Side chains at the interface between a nanobody and a HEPN domain

The target is a bacterial HEPN domain-containing protein, and the sequence shown may be just one domain of it.

Target sequence: MADVAIIREWLNKAEEDLRFAEANLLEGNEFFAQICFHFQQAAEKYLKAYIIGKGLDFGRVHDLVHLLRTCAAHDPTFDELKEDCILLNTAYIETRYPVHWQTNYTKETAEQAHAAAVGIAGKVRSQLSL

Starting binder, a nanobody of 118 residues: EVQLVESGGGLVQPGGSLTLSCAASGFTFRSNSMAWYRQAPGKKRELVAGVLPLGITLYMDSVKGRFTISRDNAKNSVYLQMNSLRAEDTAVYYCAAGSKDVDDIDYWGQGTLVTVSS

Co-folded model of the target and the binder:
């Protein structure tokens, strides 16, 4: 069993990323790639908080679908988040393609990332008792 | 069985326009990244444009502002609108799909030829 303080730290960091991205989106800031990045980071930290809270190990994994498989192996109801994790896994691509390529993020992209991140956050909080 | 079927290729004059279509089946379309690649004779196949599950689009530098990629998840289709075509755009164009675990392509179509010639 992980220390409750460590679990709370992961949840607090996840919440910070989530609220930062939400605030920027609500204020109409058009840095949609950075907004999506923070939604992805929130989701990653929420899933890791769950894994740690259940005494499981995520190693050095950052892939949301892989993290979700770890959660689902413990509680199969996490399979409901598969599409959300797939979507967010692709939310930050700036380092995967040549830097001179143009990428286009939109407000709709950020809104979809928001909905996915909220779904993941809600599942983790509902299933993780502290 | 995964299938990616391209259509819309043909002969067009410089400055002209063409729309390529790709109908997909046999996999969960909305969860895959979709892309158009092209291969000119004697050249490597190169990524032209991509659209991710979240709708993020990306374009190689030489086609930016001229080409538009889009996807229709209800029809399991991806499109490439090609405007202001140039001779250097002459190539076989391939529809492509990438699944989980990779930054690379898992499935390819058979290709459709685009020829830009006066």
């Amino acid at each position: 069993m992980a220390d409750v303080a460590i679990i709370r730290e992961w949840l607090n960091k996840a919440e910070e990323d989530l609220r930062f991205a939400e605030a920027n989106l609500l204020e109409g800031n058009e840095f949609f790639a950075q907004i999506c990045f923070h939604f992805q980071q929130a989701a990653e930290k929420y899933l890791k908080a769950y894994i740690i809270g259940k005494g499981l190990d995520f190693g050095r994994v950052h892939d949301l679908v892989h993290l979700l498989r770890t959660c689902a192996a413990h509680d199969p109801t996490f399979d409901e988040l598969k599409e959300d994790c797939i979507l967010l896994n692709t939310a930050y691509i700036e380092t995967r393609y040549p830097v001179h390529w143009q990428t286009n993020y939109t407000k709709e992209t950020a809104e979809q990332a928001h909905a996915a991140a909220v779904g993941i956050a809600g599942k983790v909080r509902s299933q993780l008792s502290l | 069985e995964v299938q990616l079927v391209e259509s819309g290729g043909g002969l067009v004059q410089p400055g002209g326009s063409l729309t390529l279509s790709c109908a997909a089946s046999g996999f969960t379309f909305r969860s895959n990244s979709m892309a158009w690649y092209r291969q000119a004779p004697g050249k490597k196949r190169e990524l032209v444009a991509g659209v991710l599950p979240l709708g993020i689009t990306l374009y190689m530098d030489s086609v930016k502002g001229r080409f538009t990629i889009s996807r229709d998840n209800a029809k399991n289709s991806v499109y490439l609108q090609m405007n202001s075509l140039r001779a250097e755009d002459t190539a076989v164009y391939y529809c492509a799909a990438g699944s989980k675990d990779v930054d690379d392509i898992d499935y390819w179509g058979q290709g459709t030829l685009v020829t830009v010639s006066s």

The site on the target combines helix residues E83, I86, L87, T90, T109, Q112 and A113, a short strand from Q102 to N104, and loop residues A91, I93, R96, Y97, H100, W101 and Y105. Numbering runs sequentially along each chain and follows no antibody scheme. All structures and binding outcomes here are computed predictions, and none has been measured.

The binder meets this site mainly through CDR2, with help from CDR1, CDR3 and the framework. Each trial makes two swaps in the reference, the best design so far, so its outcome belongs to the pair. The starting binder is the first reference.

In trial 1, G55I with D103E appears to leave the modelled binder worse at binding the target. In the reference, G55 just brushes target T109, and D103 forms a salt bridge with target R96. Isoleucine adds bulk and restricts the backbone, while glutamate moves the charge outward. Either could disturb the fit, but the variant has no reliable predicted structure to show which. The reference stays.

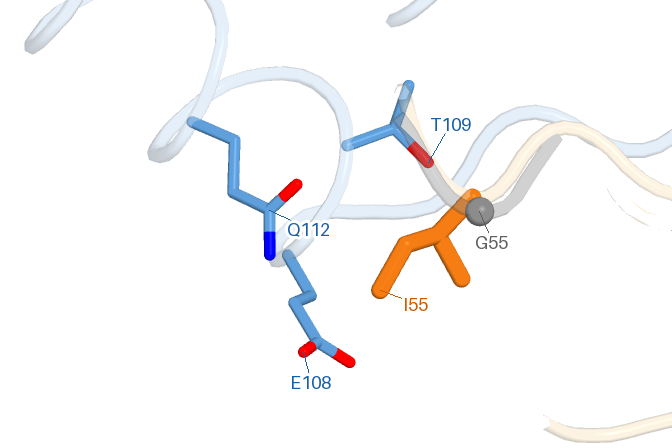
G55I beside target E108, T109 and Q112, with the old side chain gray, the new one orange and the target's residues blue. The close-ups each come from a single predicted structure, whose polar contacts are dashed; a bond that most other predictions lack is treated as absent in the text.

With I56T and L58V, trial 2 is predicted to bind far more loosely. Binder I56 sits against target A91, I93, Y105 and T109, and binder L58 against target Y97, W101 and T103. The variant cannot be placed with confidence, but both swaps shorten a side chain and threonine adds polarity, so lost hydrophobic packing is a plausible cause. Neither swap is kept.

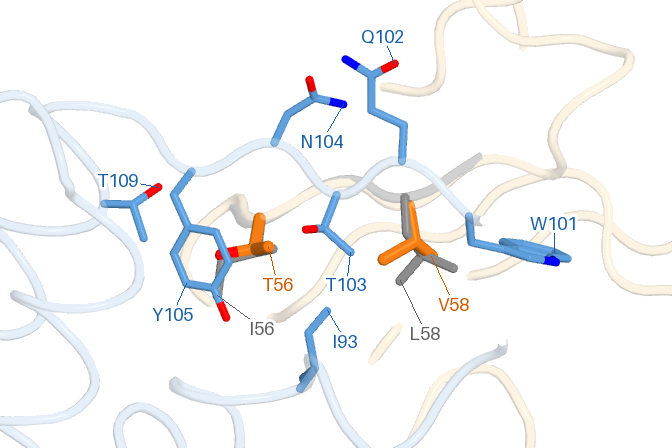
I56T and L58V, overlaid on the reference pose, near target I93, W101, T103 and Y105.

Grafting T57Y and Y59S onto the reference in trial 3 greatly loosens its predicted grip. Binder T57 and Y59 form backbone hydrogen bonds with the target strand, at N104 and Q102 respectively, and T57 makes a further hydrogen bond to N104. Threonine favors an extended backbone, so replacing it may unsettle this pairing, although the new arrangement is uncertain. The pair is dropped.

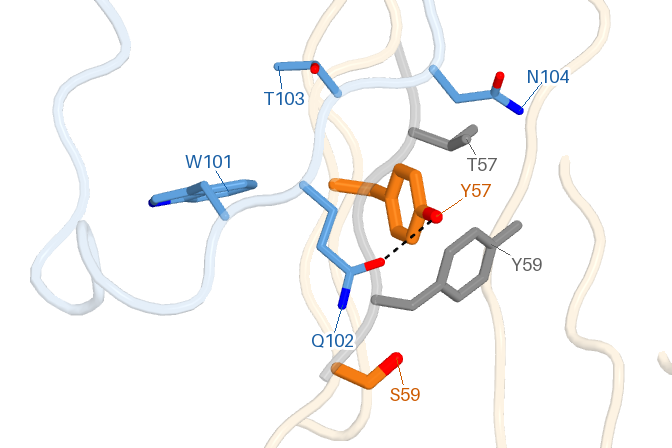
T57Y and Y59S along target W101 to N104.

In trial 4, L54W with G55H appears, in the model, to make binding much worse. Binder L54 nestles among target L87, A91, T109 and Q112, with its backbone hydrogen bonded to T109. No dependable structure emerges, but two rings may be too much for a space that holds leucine and glycine. The reference is unchanged.

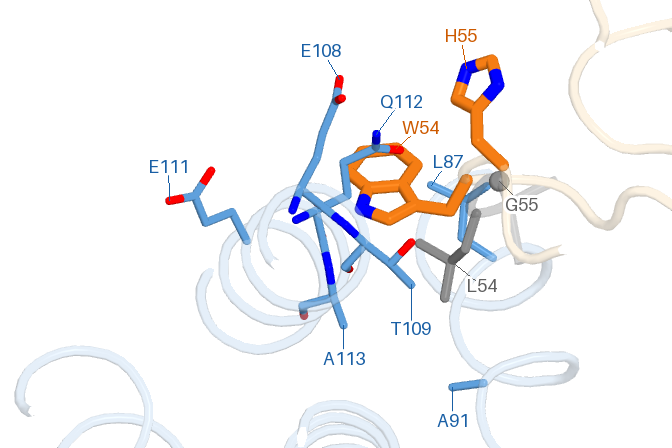
L54W and G55H, overlaid on the reference pose, near target L87, A91, T109 and Q112.

With S31Y and T57Q, trial 5 is expected to bind more loosely. The small binder S31 rests on target I86, where tyrosine would need much more room. Glutamine at 57 carries its polar group farther out than threonine and may miss target N104. The model leaves the new contacts unresolved, and both swaps are discarded.

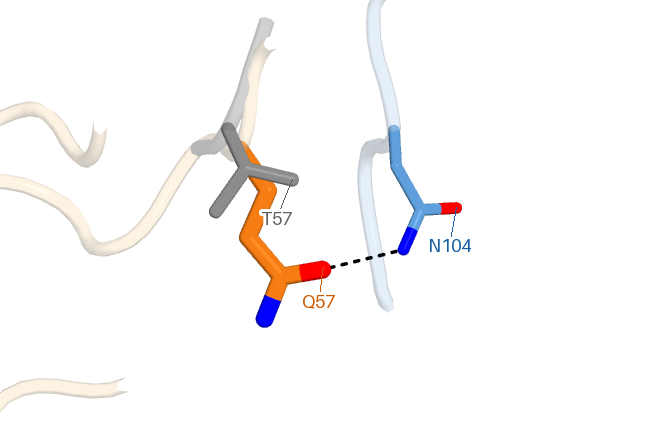
T57Q beside target N104.

Adding I56Y and D103W in trial 6 sharply weakens the computed grip. Tyrosine may crowd the patch around target A91 and I93, and tryptophan cannot form the salt bridge with target R96. Without a trustworthy placement, these effects cannot be told apart. The reference stands.

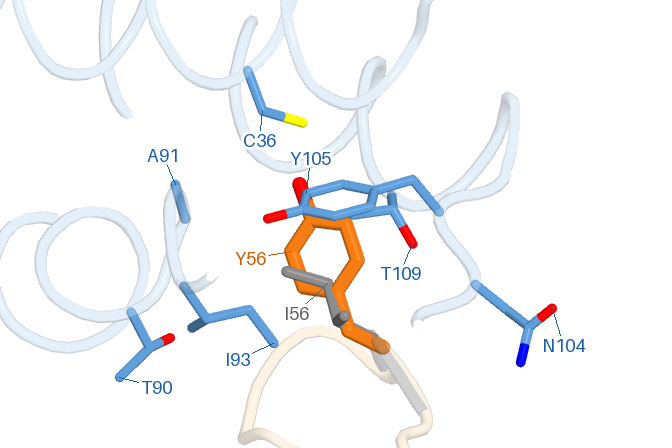
I56Y, overlaid on the reference pose, among target A91, I93, Y105 and T109.

In trial 7, L52I with Y59F leaves the binder worse at binding in the model. Binder L52 lies on target T90 and I93, and isoleucine moves its branch closer to the backbone. Phenylalanine removes only the hydroxyl of Y59, whose bond to target Q102 uses the backbone. The old contacts do not clearly explain the loss, and the new ones are uncertain. Neither swap carries forward.

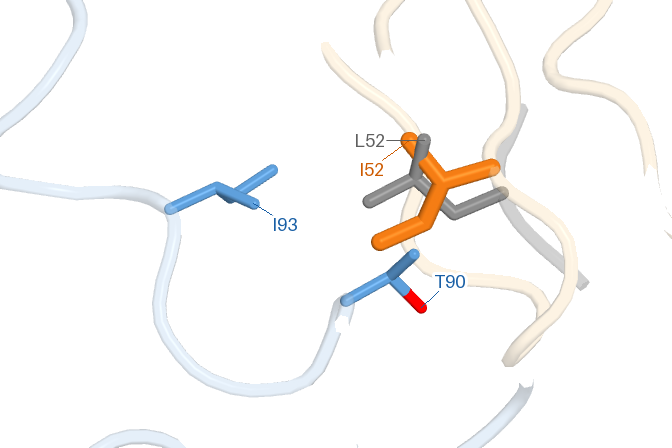
L52I next to target T90 and I93.

With T57N and Y59R, trial 8 is predicted to bind much more loosely. Both new residues could in principle keep the backbone bonds to target N104 and Q102, yet the variant finds no convincing position. Asparagine favors a strand less than threonine does, which may matter here. The pair is set aside.

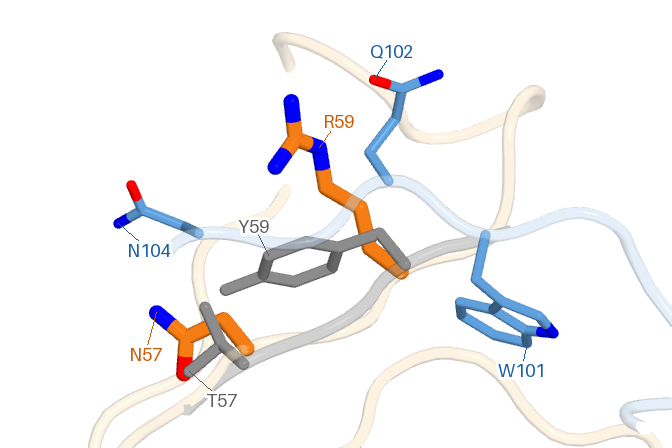
T57N and Y59R near target W101, Q102 and N104.

Putting S31W and L58S into the reference in trial 9 loosens its modelled grip. Serine at 58 has little surface to offer target Y97 and W101, the aromatic residues that leucine touches, while tryptophan brings considerable bulk near target I86. Both explanations are tentative because the complex is poorly defined. The reference stays.

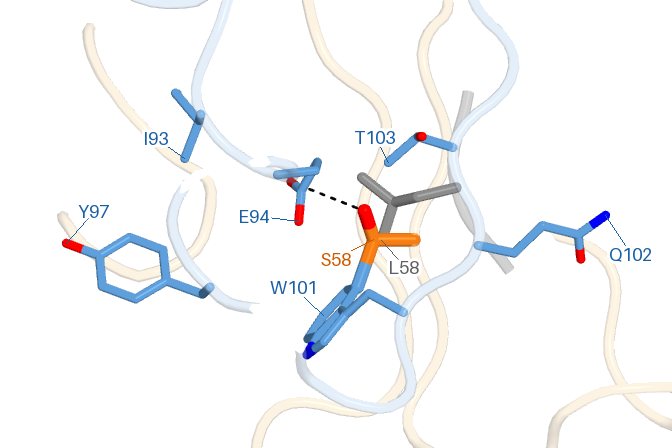
L58S among target I93, Y97, W101 and T103.

In trial 10, P53T with I56M appears to make predicted binding far worse. Binder P53 touches target T90 and stiffens CDR2, and the branched I56 has few conformations available. Both replacements are more flexible and may blur the shape of the loop, though no reliable structure confirms this. Both are dropped.

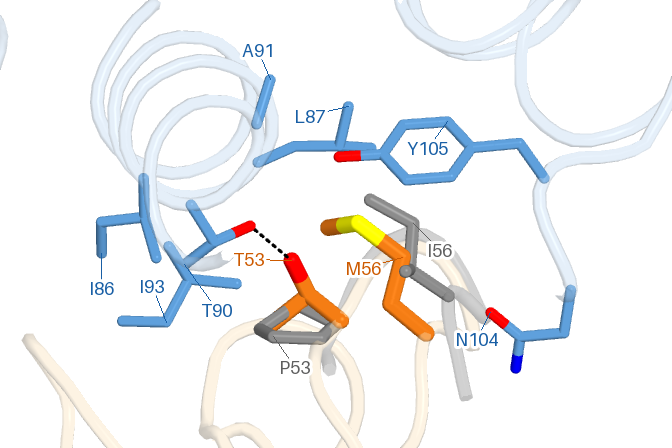
P53T and I56M near target T90, A91, I93 and Y105.

With R30Q and S31G, trial 11 is computed to bind more loosely. Binder R30 lies against the acidic target E83, and glutamine gives up the complementary charge. Glycine removes the side chain beside target I86. CDR1 may therefore hold the helix less well, but the variant's placement is unclear. The starting binder remains the reference.

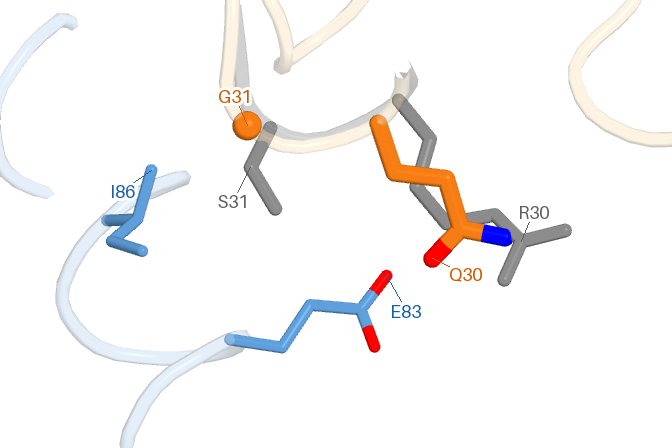
R30Q and S31G beside target E83 and I86.

Grafting L58I and D103L onto the reference in trial 12 improves its predicted grip. Binder I58 keeps target Y97 and T103 and exchanges W101 for I93. At 103, the salt bridge with target R96 gives way to leucine resting on target Y97, and binder Y59 also settles against target Q102. Better hydrophobic packing may outweigh the lost charge pair, though neither swap can take the credit alone. This variant becomes the reference.

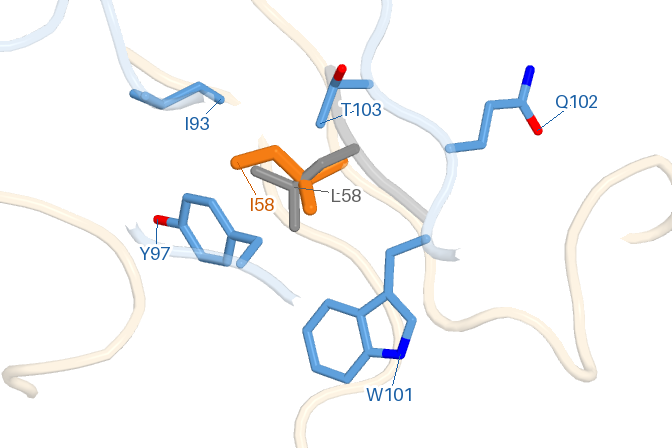
L58I among target I93, Y97, W101 and T103.

In trial 13, I56V with Y59N appears to leave modelled binding about the same. Of isoleucine's target partners, V56 retains only Y105, while N59 keeps the backbone bond to target Q102 but no longer leans on it. Binder L54 loses its contact with target L87 and its hydrogen bond to target T109, and binder I58 gains target W101. The contacts alone would suggest a loss, so they do not explain the tie. The trial 12 design remains the reference.

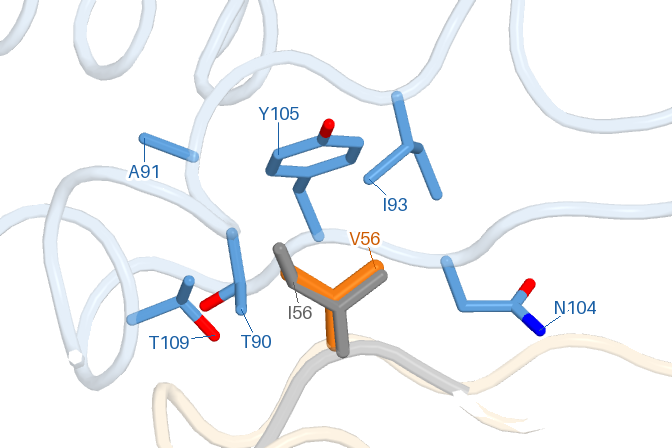
I56V near target A91, I93, Y105 and T109.

With I58R and V102A, trial 14 is expected to bind far more loosely. Binder I58 and V102 both touch target Y97. Arginine brings a long, charged side chain to a largely hydrophobic patch, and alanine trims the packing nearby. Burying that charge could be costly, but the model offers no firm structure to check. The pair is not kept.

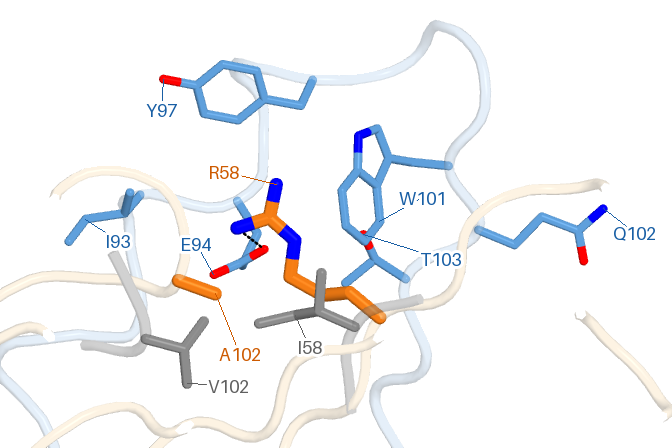
I58R and V102A near target I93, Y97, W101 and T103.

Adding L54N and I56V in trial 15 greatly weakens the predicted grip. The new contacts are undetermined. Since V56 is tolerated in trial 13, suspicion falls on the polar asparagine, which replaces a leucine lying against target L87, A91 and A113. That remains an inference, because V56 has a different partner swap here. The reference stands.

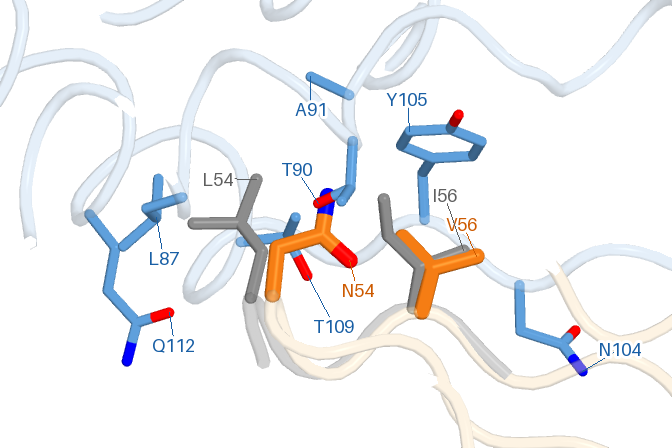
L54N and I56V among target L87, A91, Y105, T109 and Q112.

In trial 16, Y59G with L103V appears to leave the binder worse at binding in the model. G59 keeps the backbone bond to target Q102 but loses the packing, while V103 touches target W101 as well as Y97. Elsewhere, binder I56, I58 and M60 lose target I93, T103 and W101 respectively, while binder R30, I58 and D61 gain target E83, W101 and Q102. These mixed changes give no clear cause, though glycine may make the paired segment too flexible. Both swaps are discarded.

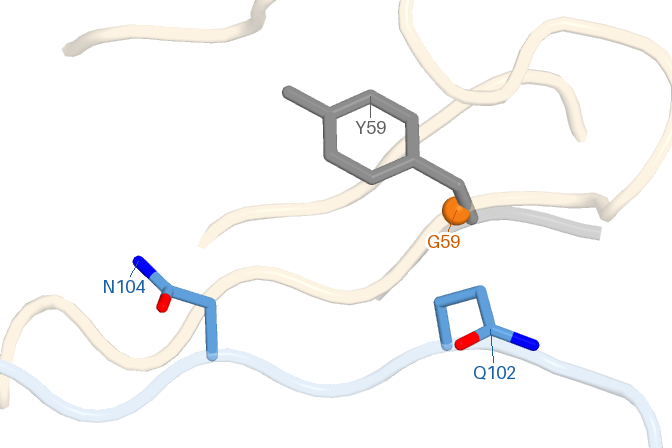
Y59G beside target Q102 and N104.

With S31L and V102A, trial 17 is predicted to bind far more tightly. Where serine only grazes target I86, L31 spreads across E83, I86 and L87 of the target helix. A102 trades valine's packing on target Y97 for a backbone hydrogen bond to it. Binder L47 gains contact with Y97, while binder L103 rests on target R96 and binder D104 forms a salt bridge with it. Leucine plausibly covers hydrophobic helix surface, and alanine may let CDR3 settle differently, but their shares cannot be separated. Both swaps are kept.

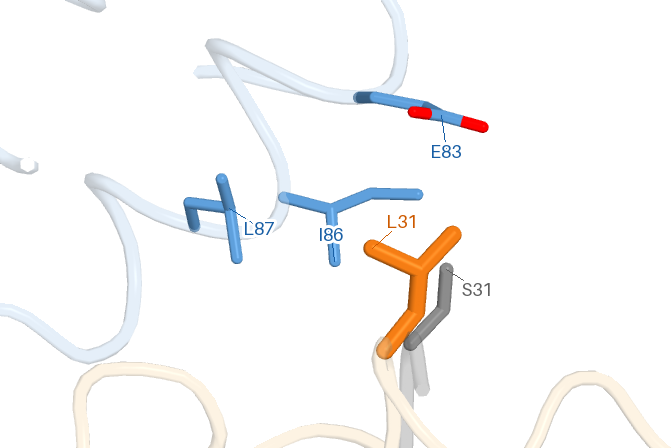
S31L against target E83, I86 and L87.

The best design overall is that of trial 17, carrying S31L, L58I, V102A and D103L. It is predicted to bind far better than the start, with moderate confidence in its modelled interface.

Final sequence: EVQLVESGGGLVQPGGSLTLSCAASGFTFRLNSMAWYRQAPGKKRELVAGVLPLGITIYMDSVKGRFTISRDNAKNSVYLQMNSLRAEDTAVYYCAAGSKDALDIDYWGQGTLVTVSS

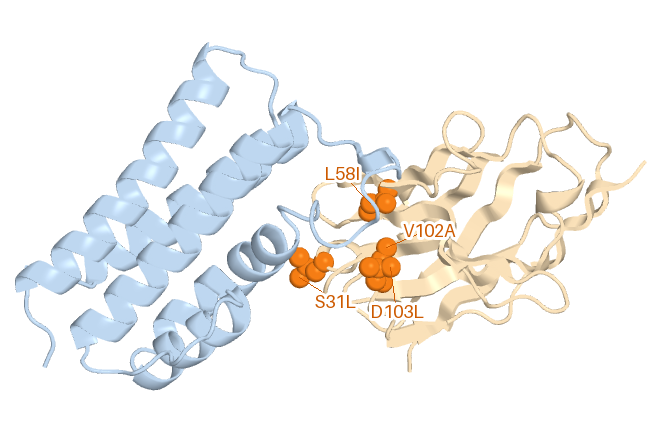
The whole final complex, with the target pale blue, the binder pale orange and the side chains that differ from the start as orange spheres.

For this target, the predictions favor a binder built around medium-sized aliphatic side chains. In CDR2, L54, I56 and I58 cover the target surface from L87 and A91 across to I93 and Y97, supported by binder L52 and P53. Binder T57 and Y59 pair with the target strand through their backbones. Every pair that replaces T57 fares worse, whereas valine at 56 and asparagine at 59 are tolerated together.

On the flanks, the predictions favor leucine at 31 against the target helix, beside R30 paired with target E83. In CDR3 they favor a small A102 and a hydrophobic L103 at target Y97, with the acidic D101 and D104 answering target R96. As far as paired swaps can show, the things to avoid are polar or charged residues at 54 and 58, aromatic rings at 31, 54 and 56, threonine or methionine at 56, bulk in place of G55, and glycine at 31 or 59.